# Designing a minibinder for a GIY-YIG domain-containing protein

The target is a GIY-YIG domain-containing protein from Alphaproteobacteria.

Target sequence: MDKQSRREAIRDYKERKTRAGVYAVRCVATGDVWIAGAANVEGQKARHWFGLRMGSHTNKAIQAAWAVHGEAAMAFEIVENIEAEELTPLGLADLIKARERHWLAALGAKKAVG

Starting binder sequence: SLLDSVTQIEGGPGLPKEFKEELIEEGLEKLDEKLKKELSEEEIESLYENYKLKGIMFNDGEDPDIIAVDFYFIDPDNPDDNKVVTVDVDLLN

Folding the sequences together gives this model.
Amino acid sequence: MDKQSRREAIRDYKERKTRAGVYAVRCVATGDVWIAGAANVEGQKARHWFGLRMGSHTNKAIQAAWAVHGEAAMAFEIVENIEAEELTPLGLADLIKARERHWLAALGAKKAVG
Amino acid sequence: SLLDSVTQIEGGPGLPKEFKEELIEEGLEKLDEKLKKELSEEEIESLYENYKLKGIMFNDGEDPDIIAVDFYFIDPDNPDDNKVVTVDVDLLN
Repeated sequence: MDKQSRREAIRDYKERKTRAGVYAVRCVATGDVWIAGAANVEGQKARHWFGLRMGSHTNKAIQAAWAVHGEAAMAFEIVENIEAEELTPLGLADLIKARERHWLAALGAKKAVG
Repeated sequence: SLLDSVTQIEGGPGLPKEFKEELIEEGLEKLDEKLKKELSEEEIESLYENYKLKGIMFNDGEDPDIIAVDFYFIDPDNPDDNKVVTVDVDLLN
């Protein structure tokens, strides 16, 4: 790929919107809920589902639920969108952590990541 | 080639195919560096002997100039024993 085409591809990639938030992975067959906060929730379903389809998800409890109940029993949802526009990177990271803790407690959930 | 066993490549929406190919090549260099830093020569040899690189997933990095590349290694004889190695690739390289 030439240098100009590479710069254009990077620019287009960076211009796409990103959204901070908290998401959940659920097993509807058991009622299990896993929560994670992220600086960008877009693409997190694709990342988790790719790992699950490969049999290599780092969260072994989620992988086990997938193996026992199948893909159709697993759901992904955005629980909260986090407004990042007035925050420093450190302030955003702290807020994401606080909202993650909130939803872990509110839903009686476990961490999806970590 | 390590890539010969790859059956699935996902993620990086909006990135051109040629750019993804370049990022994979750069990612393989980072993978080699990471494995050499974190594992013994015997552990690396065992990884490549017992696992196949089956999947590659592109994800956003924390830094907007970085893309994360996940390498999925699958043991075909013991599918419960799978490994994922993640490296950061600089988009501005």

Every structure and binding effect described here is a computer prediction, not a measurement.

## The binder's first helix, sheet and loops

The first design changes the binder's Glu18 to Met and Glu26 to Tyr, and predicted affinity goes down. Both positions lie in helix 1. Glu18 rests against the target's Met1 and hydrogen-bonds to its backbone, while methionine keeps only the packing. Glu26 forms a salt bridge with the target's Arg6, while tyrosine finds no steady partner. Either lost polar contact could explain the drop, and the starting binder remains the current lead.

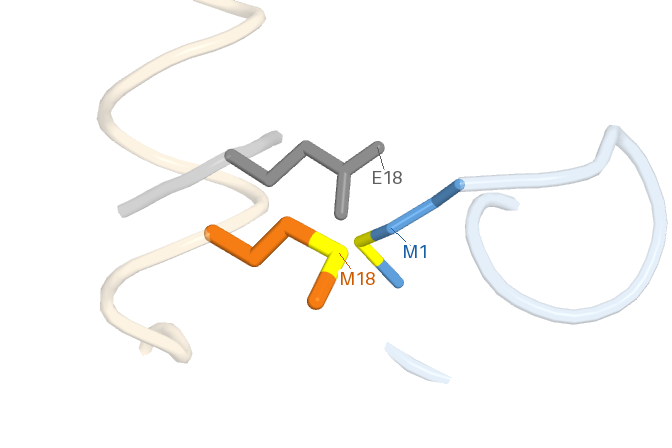
Glu18 to Met beside the target's Met1, with the old side chain in gray, the new one in orange and target residues in blue. Here and below, any dashes link polar atoms that lie close in one sampled model; the text follows the consensus of the predictions, so the two can differ.

Against the current lead, Met57 to Gln with Asp60 to Pro likely loses on binding by a wide margin. In the lead, Met57 on strand 2 lies against the target's Ala46, Arg47 and Phe50, and Asp60, in the following loop, hydrogen-bonds to the target's Tyr13 and Asn40. The variant cannot be placed reliably. Glutamine is more polar than methionine and proline cannot replace a carboxylate's hydrogen bonds, so both are plausible causes.

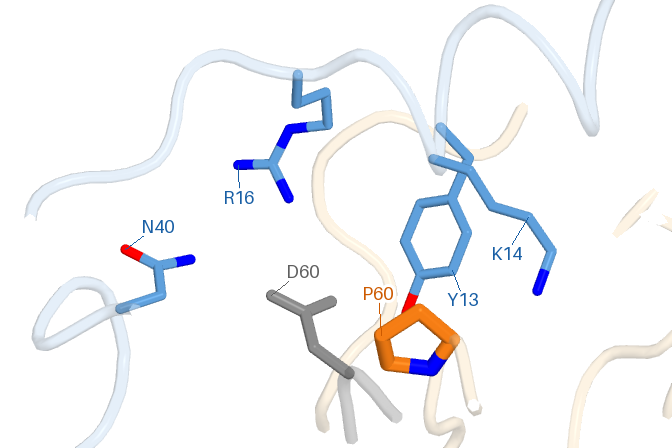
Asp60 to Pro, with the target's Tyr13, Lys14, Arg16 and Asn40.

Changing Glu10 to His and Ile67 to Leu is expected to lower affinity sharply. Glu10 on strand 1 leans on the target's Phe50, and Ile67 on strand 3 only grazes the target's Tyr13. No dependable pose emerges, which these modest contacts do not explain. One possibility is that the sheet suffers, since beta-branched residues such as isoleucine suit strands better than leucine does.

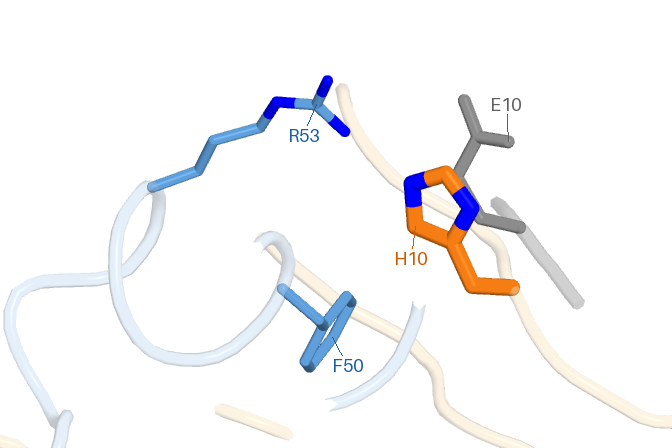
Glu10 to His, with the target's Phe50 and Arg53.

With Pro64 to Gln and Leu91 to Lys, affinity probably sinks below the current lead's. Both are loop positions. Pro64 just brushes the target's Lys14, whereas Leu91 nestles against the target's Ile10 and Tyr13 and makes a backbone hydrogen bond to Arg6. The variant's placement is uncertain. Lysine would bring positive charge to a greasy patch flanked by basic residues, although losing proline's rigidity may also matter.

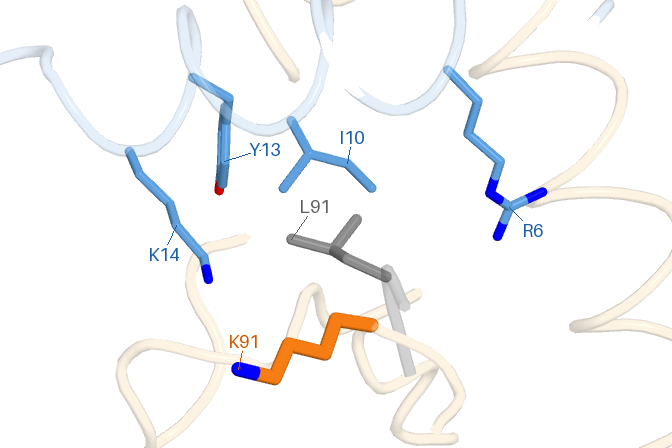
Leu91 to Lys, with the variant laid onto the earlier design's pose near the target's Arg6, Ile10, Tyr13 and Lys14.

## The surfaces facing the target's Arg6, Ile10 and Phe50

Next come Gln8 to Leu and Phe19 to Leu, and modelled engagement of the target wanes. Phe19 in helix 1 spans the target's Met1, Arg6, Ala9 and Ile10, but leucine reaches only Met1 and Arg6. On strand 1, Leu8 gives up the contact Gln8 makes with the target's Phe50. The binder shifts, bringing its Thr7 and Ile9 onto Phe50 and breaking Glu26's salt bridge. The aromatic ring may cover more surface than leucine can.

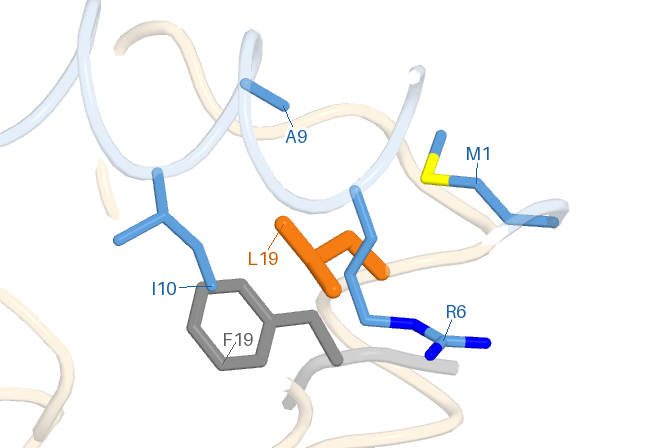
Phe19 to Leu, with the target's Met1, Arg6, Ala9 and Ile10.

Predicted affinity for the design with Glu22 to Phe and Met57 to Leu falls. Glu22 in helix 1 touches the target's Met1, hydrogen-bonds to its backbone and pairs with Arg6, whereas phenylalanine merely lies against Arg6. Leu57 keeps the target's Phe50 but loses Ala46 and Arg47, perhaps because a branched side chain lacks methionine's reach. The pose also moves, drawing the binder's Pro16 and Glu18 away from Met1.

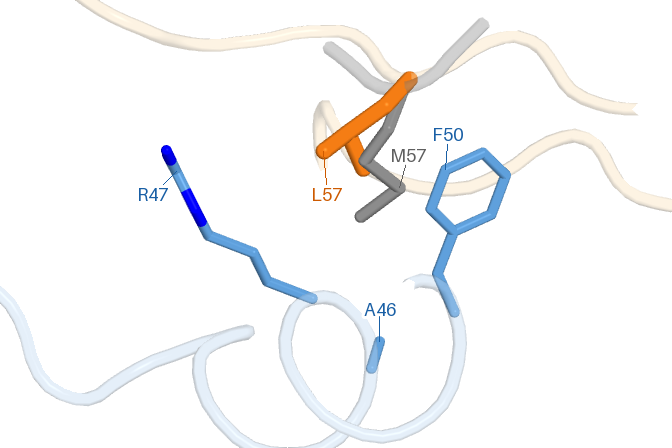
Met57 to Leu, with the target's Ala46, Arg47 and Phe50.

Leu15 to Ile with Gly55 to Ser likely loses heavily to the current lead on binding. Leu15, in the loop before helix 1, rests on the target's Tyr13. The binder's Gly55 on strand 2 skims the target's Phe50 and Met54, where even a small side chain might crowd the interface. The variant has no trustworthy pose, so that idea stays a guess and neither substitution can be singled out.

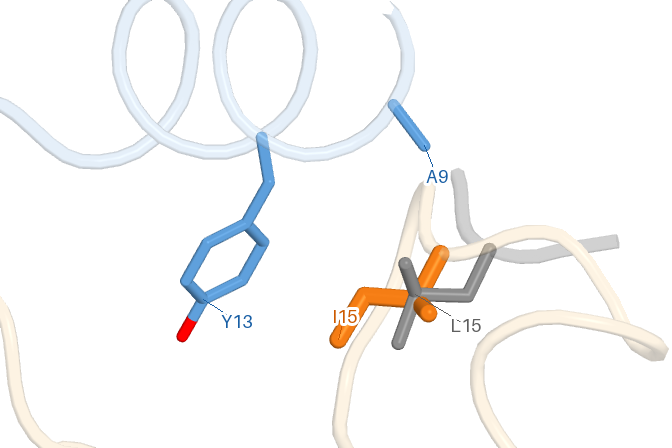
Leu15 to Ile, with the target's Ala9 and Tyr13.

Replacing Phe19 with Val and Asp65 with Glu is expected to reduce affinity. Valine retains the target's Met1 and Ile10 but not Arg6 or Ala9, again suggesting that a smaller residue underfills this site. In the loop before strand 3, Asp65 forms a salt bridge with the target's Lys14, but Glu65 makes no lasting contact despite having the same charge. The binder's Leu91 also loses its hold on Arg6 and Tyr13.

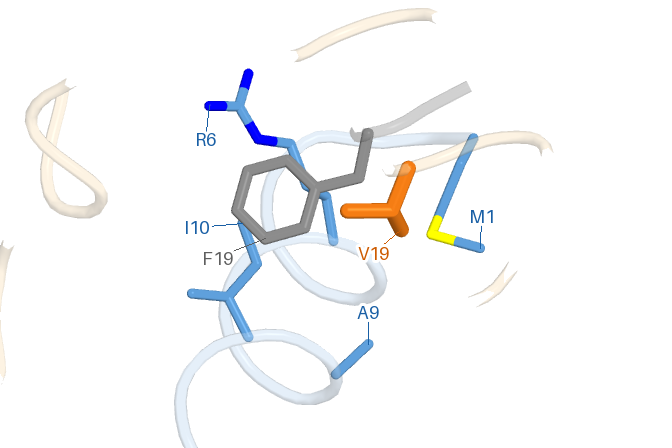
Phe19 to Val, with the target's Met1, Arg6, Ala9 and Ile10.

With Glu22 to Arg alone, affinity probably stays level with the current lead's. Arginine gives up the contacts with the target's Met1 and turns the salt bridge with Arg6 into a close approach of like charges, though it still packs there. The contacts do not explain this tolerance. Glu22 appears dispensable, which points toward Met57 in the earlier pairing of the two, without proving it. The lead keeps Glu22.

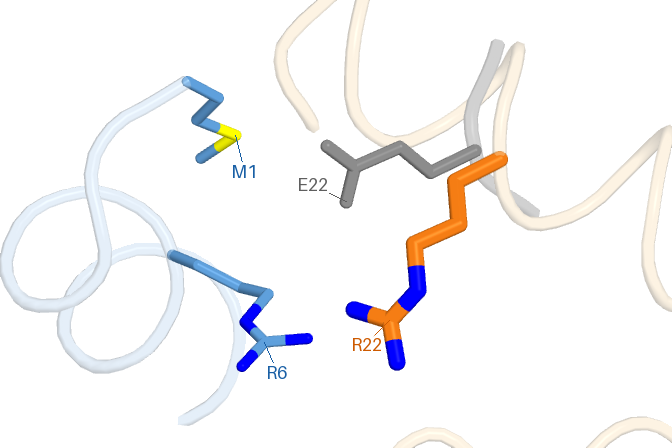
Glu22 to Arg, with the target's Met1 and Arg6.

After Leu92 to Phe, predicted engagement of the target persists essentially unchanged. Both side chains, near the binder's C-terminus, lie against the target's Ile10. The binder's Pro64 and Asp90 gain backbone hydrogen bonds to Lys14 and Arg6 respectively, while its Asp60 loses Asn40 and its Leu91 loses Tyr13. Extra hydrophobic bulk seems to buy nothing here, and the substitution is not kept.

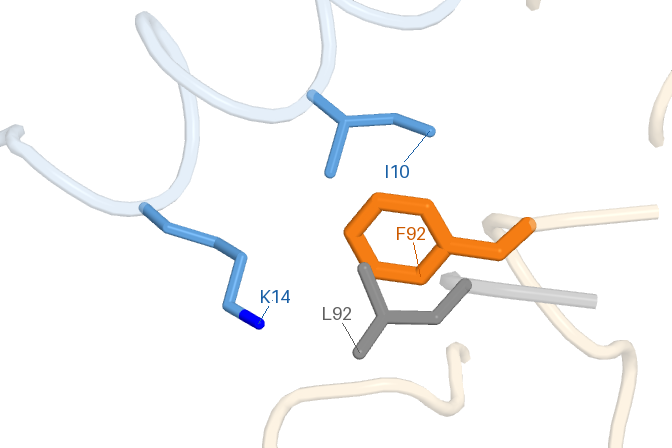
Leu92 to Phe, with the target's Ile10 and Lys14.

Predicted affinity for Met57 to Ile with Ile67 to Ala drops steeply. No reliable pose shows what becomes of Met57's contacts with the target's Ala46, Arg47 and Phe50, or of Ile67's light touch on Tyr13. Glutamine, leucine and isoleucine at 57 all appear in weaker predictions, suggesting a need for a long, flexible, nonpolar side chain. Each has a companion substitution, however, and alanine here could itself loosen strand 3.

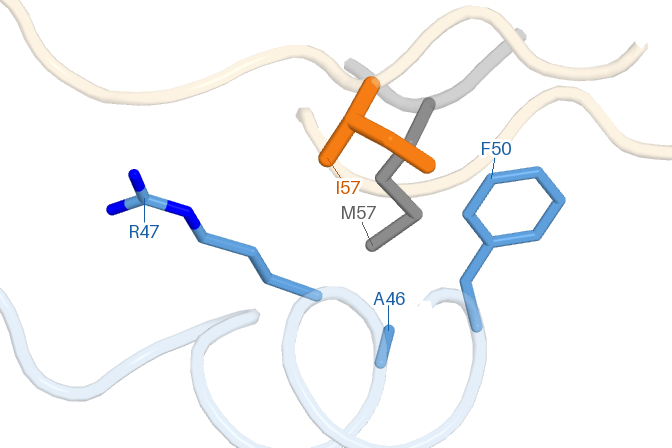
Met57 to Ile, with the target's Ala46, Arg47 and Phe50.

## The loops around the target's Tyr13 and Lys14

Against the current lead, Leu15 to Val likely wins on binding. Valine makes much less contact with the target's Tyr13 than leucine does, and the binder's Pro16 moves onto that ring, leaving Met1 and Ala9. The binder's Pro13 reaches the target's Gly43, and its Gln8 reaches Met54. The shorter side chain may let the loop settle differently, an opening that isoleucine, being as large as leucine, might not offer. This design becomes the current lead.

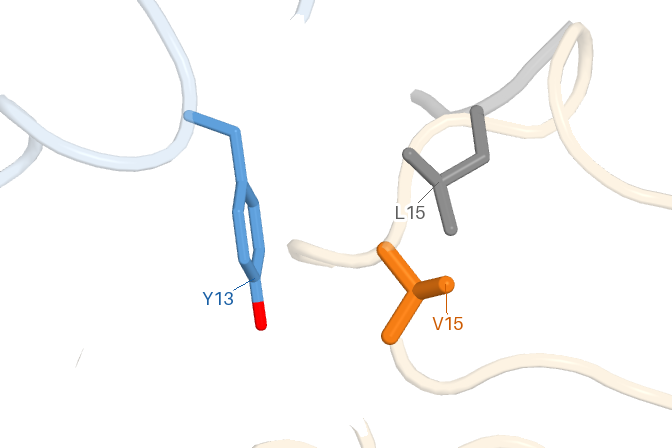
Leu15 to Val, with the old binder laid onto the new pose beside the target's Tyr13.

Adding Gln8 to Ala and Gly61 to Ser is expected to raise affinity. Ala8 keeps the target's Phe50, which Leu8 does not, but releases Met54. Gly61 has no steady partner, whereas Ser61 makes a backbone hydrogen bond to the target's Arg16. Nearby, the binder's Glu62 meets Ala39 and its Ile66 backbone bonds to Tyr13, although Leu91 slips off Ile10. Serine may steady the loop, but the credit cannot be divided. Both substitutions join the current lead.

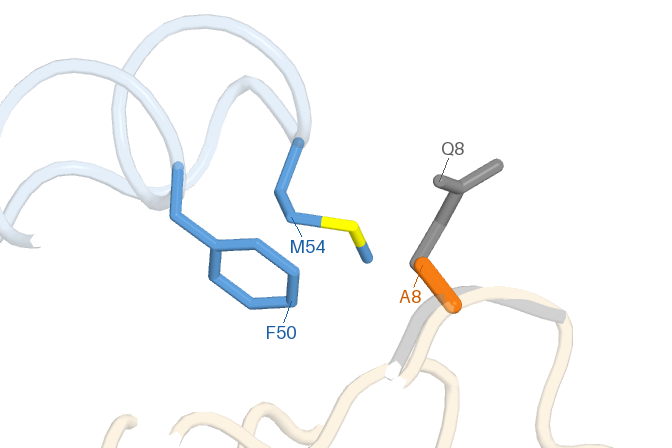
Gln8 to Ala, with the target's Phe50 and Met54.

With Asp60 to Tyr and Pro64 to Phe, affinity probably sinks far below the current lead's. Asp60 now packs against the target's Tyr13, pairs with Arg16 and hydrogen-bonds to Asn40, while Tyr60 offers only packing on Ile10 and Tyr13. Phe64 extends proline's contact with Lys14 to Ile10 and Arg11. The binder shifts, its Pro16 leaving Tyr13 and its Asn59 leaving Arg47. Added aromatic surface apparently cannot make up for the lost polar contacts and altered fit.

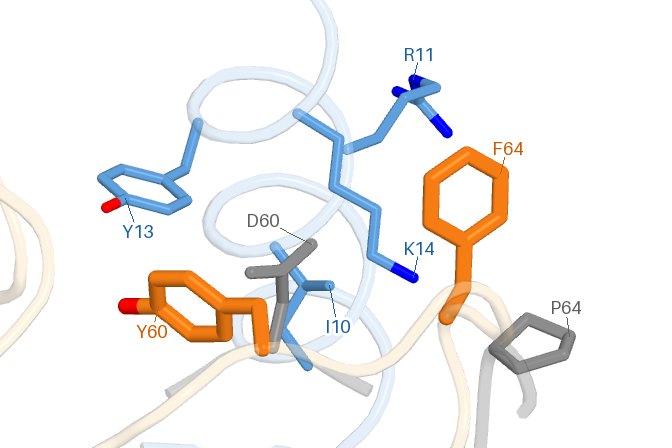
Asp60 to Tyr and Pro64 to Phe, with the old binder laid onto the new pose near the target's Ile10, Arg11, Tyr13 and Lys14.

Under Ile56 to Leu and Glu62 to Leu, computed engagement of the target holds steady. On strand 2, either residue at 56 scarcely meets the target's Phe50, and in the loop Leu62 sits against Ala39 as glutamate does. The target's Lys60 trades a hydrogen bond with the binder's Asn82 for one with the backbone of Asp80. The charge at 62 seems unimportant, and the lead is unchanged.

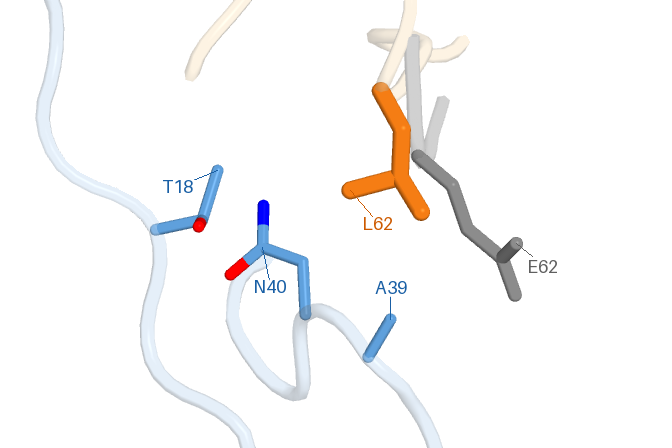
Glu62 to Leu, with the target's Thr18, Ala39 and Asn40.

Predicted affinity for Ile67 to Val with Leu92 to Asp goes up. Val67 preserves the packing that Ile67 now has on the target's Tyr13 and, unlike leucine or alanine, stays beta-branched. Leu92 by this point hardly touches the target's Arg6, whereas Asp92 forms a salt bridge with Lys14, and the binder's Leu91 returns to Ile10. The charge pair is an appealing explanation, though it is not tested alone. Both substitutions are carried forward.

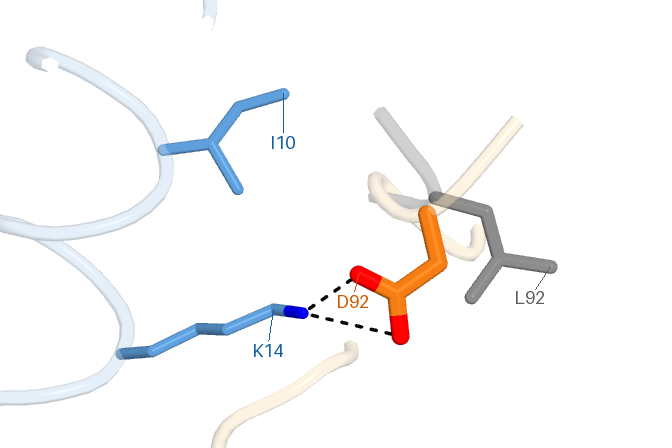
Leu92 to Asp, with the target's Ile10 and Lys14.

## The interface as a whole

The best design overall carries Gln8 to Ala, Leu15 to Val, Gly61 to Ser, Ile67 to Val and Leu92 to Asp. It is predicted to bind far better than the starting binder, with a confidently modelled interface.

Final binder sequence: SLLDSVTAIEGGPGVPKEFKEELIEEGLEKLDEKLKKELSEEEIESLYENYKLKGIMFNDSEDPDIVAVDFYFIDPDNPDDNKVVTVDVDLDN

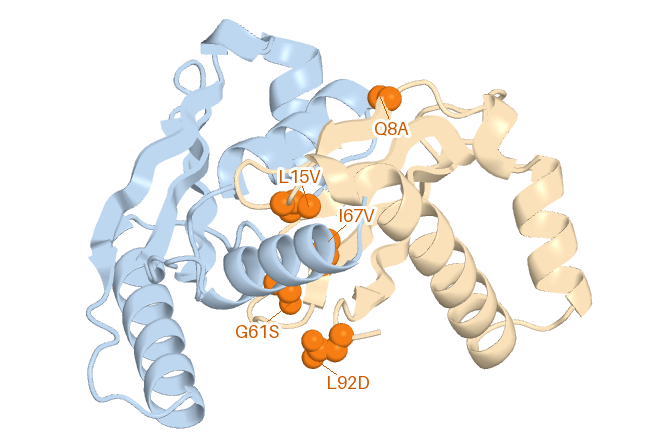
The whole final complex, with the target in pale blue, the binder in pale orange and side chains that differ from the start as orange spheres.

The predictions favor nonpolar cover on two target patches. Around Ala9, Ile10 and Tyr13, they favor the binder's aromatic Phe19 and hydrophobic Leu91, with Pro16 and a beta-branched residue at 67 against the tyrosine. Valine is preferred to leucine at 15, the only predicted gain traced to a single substitution. At the target's Phe50, they favor flexible Met57 and a small residue at 8, supported by Glu10 and by Tyr72, which is never varied.

For the target's basic residues, the predictions favor short acidic partners: Asp60 for Arg16, Asp65 and Asp92 for Lys14, and the untested Asp70 for Arg47. Ser61 and Ile66 add backbone hydrogen bonds. Binder positions 22, 56 and 62 look tolerant of the changes tried.

The models argue against shrinking Phe19, replacing Met57, Asp60 or Pro64, putting lysine at 91, or placing leucine or alanine at 67. These warnings all come from paired substitutions, so they apply most firmly to the combinations tried.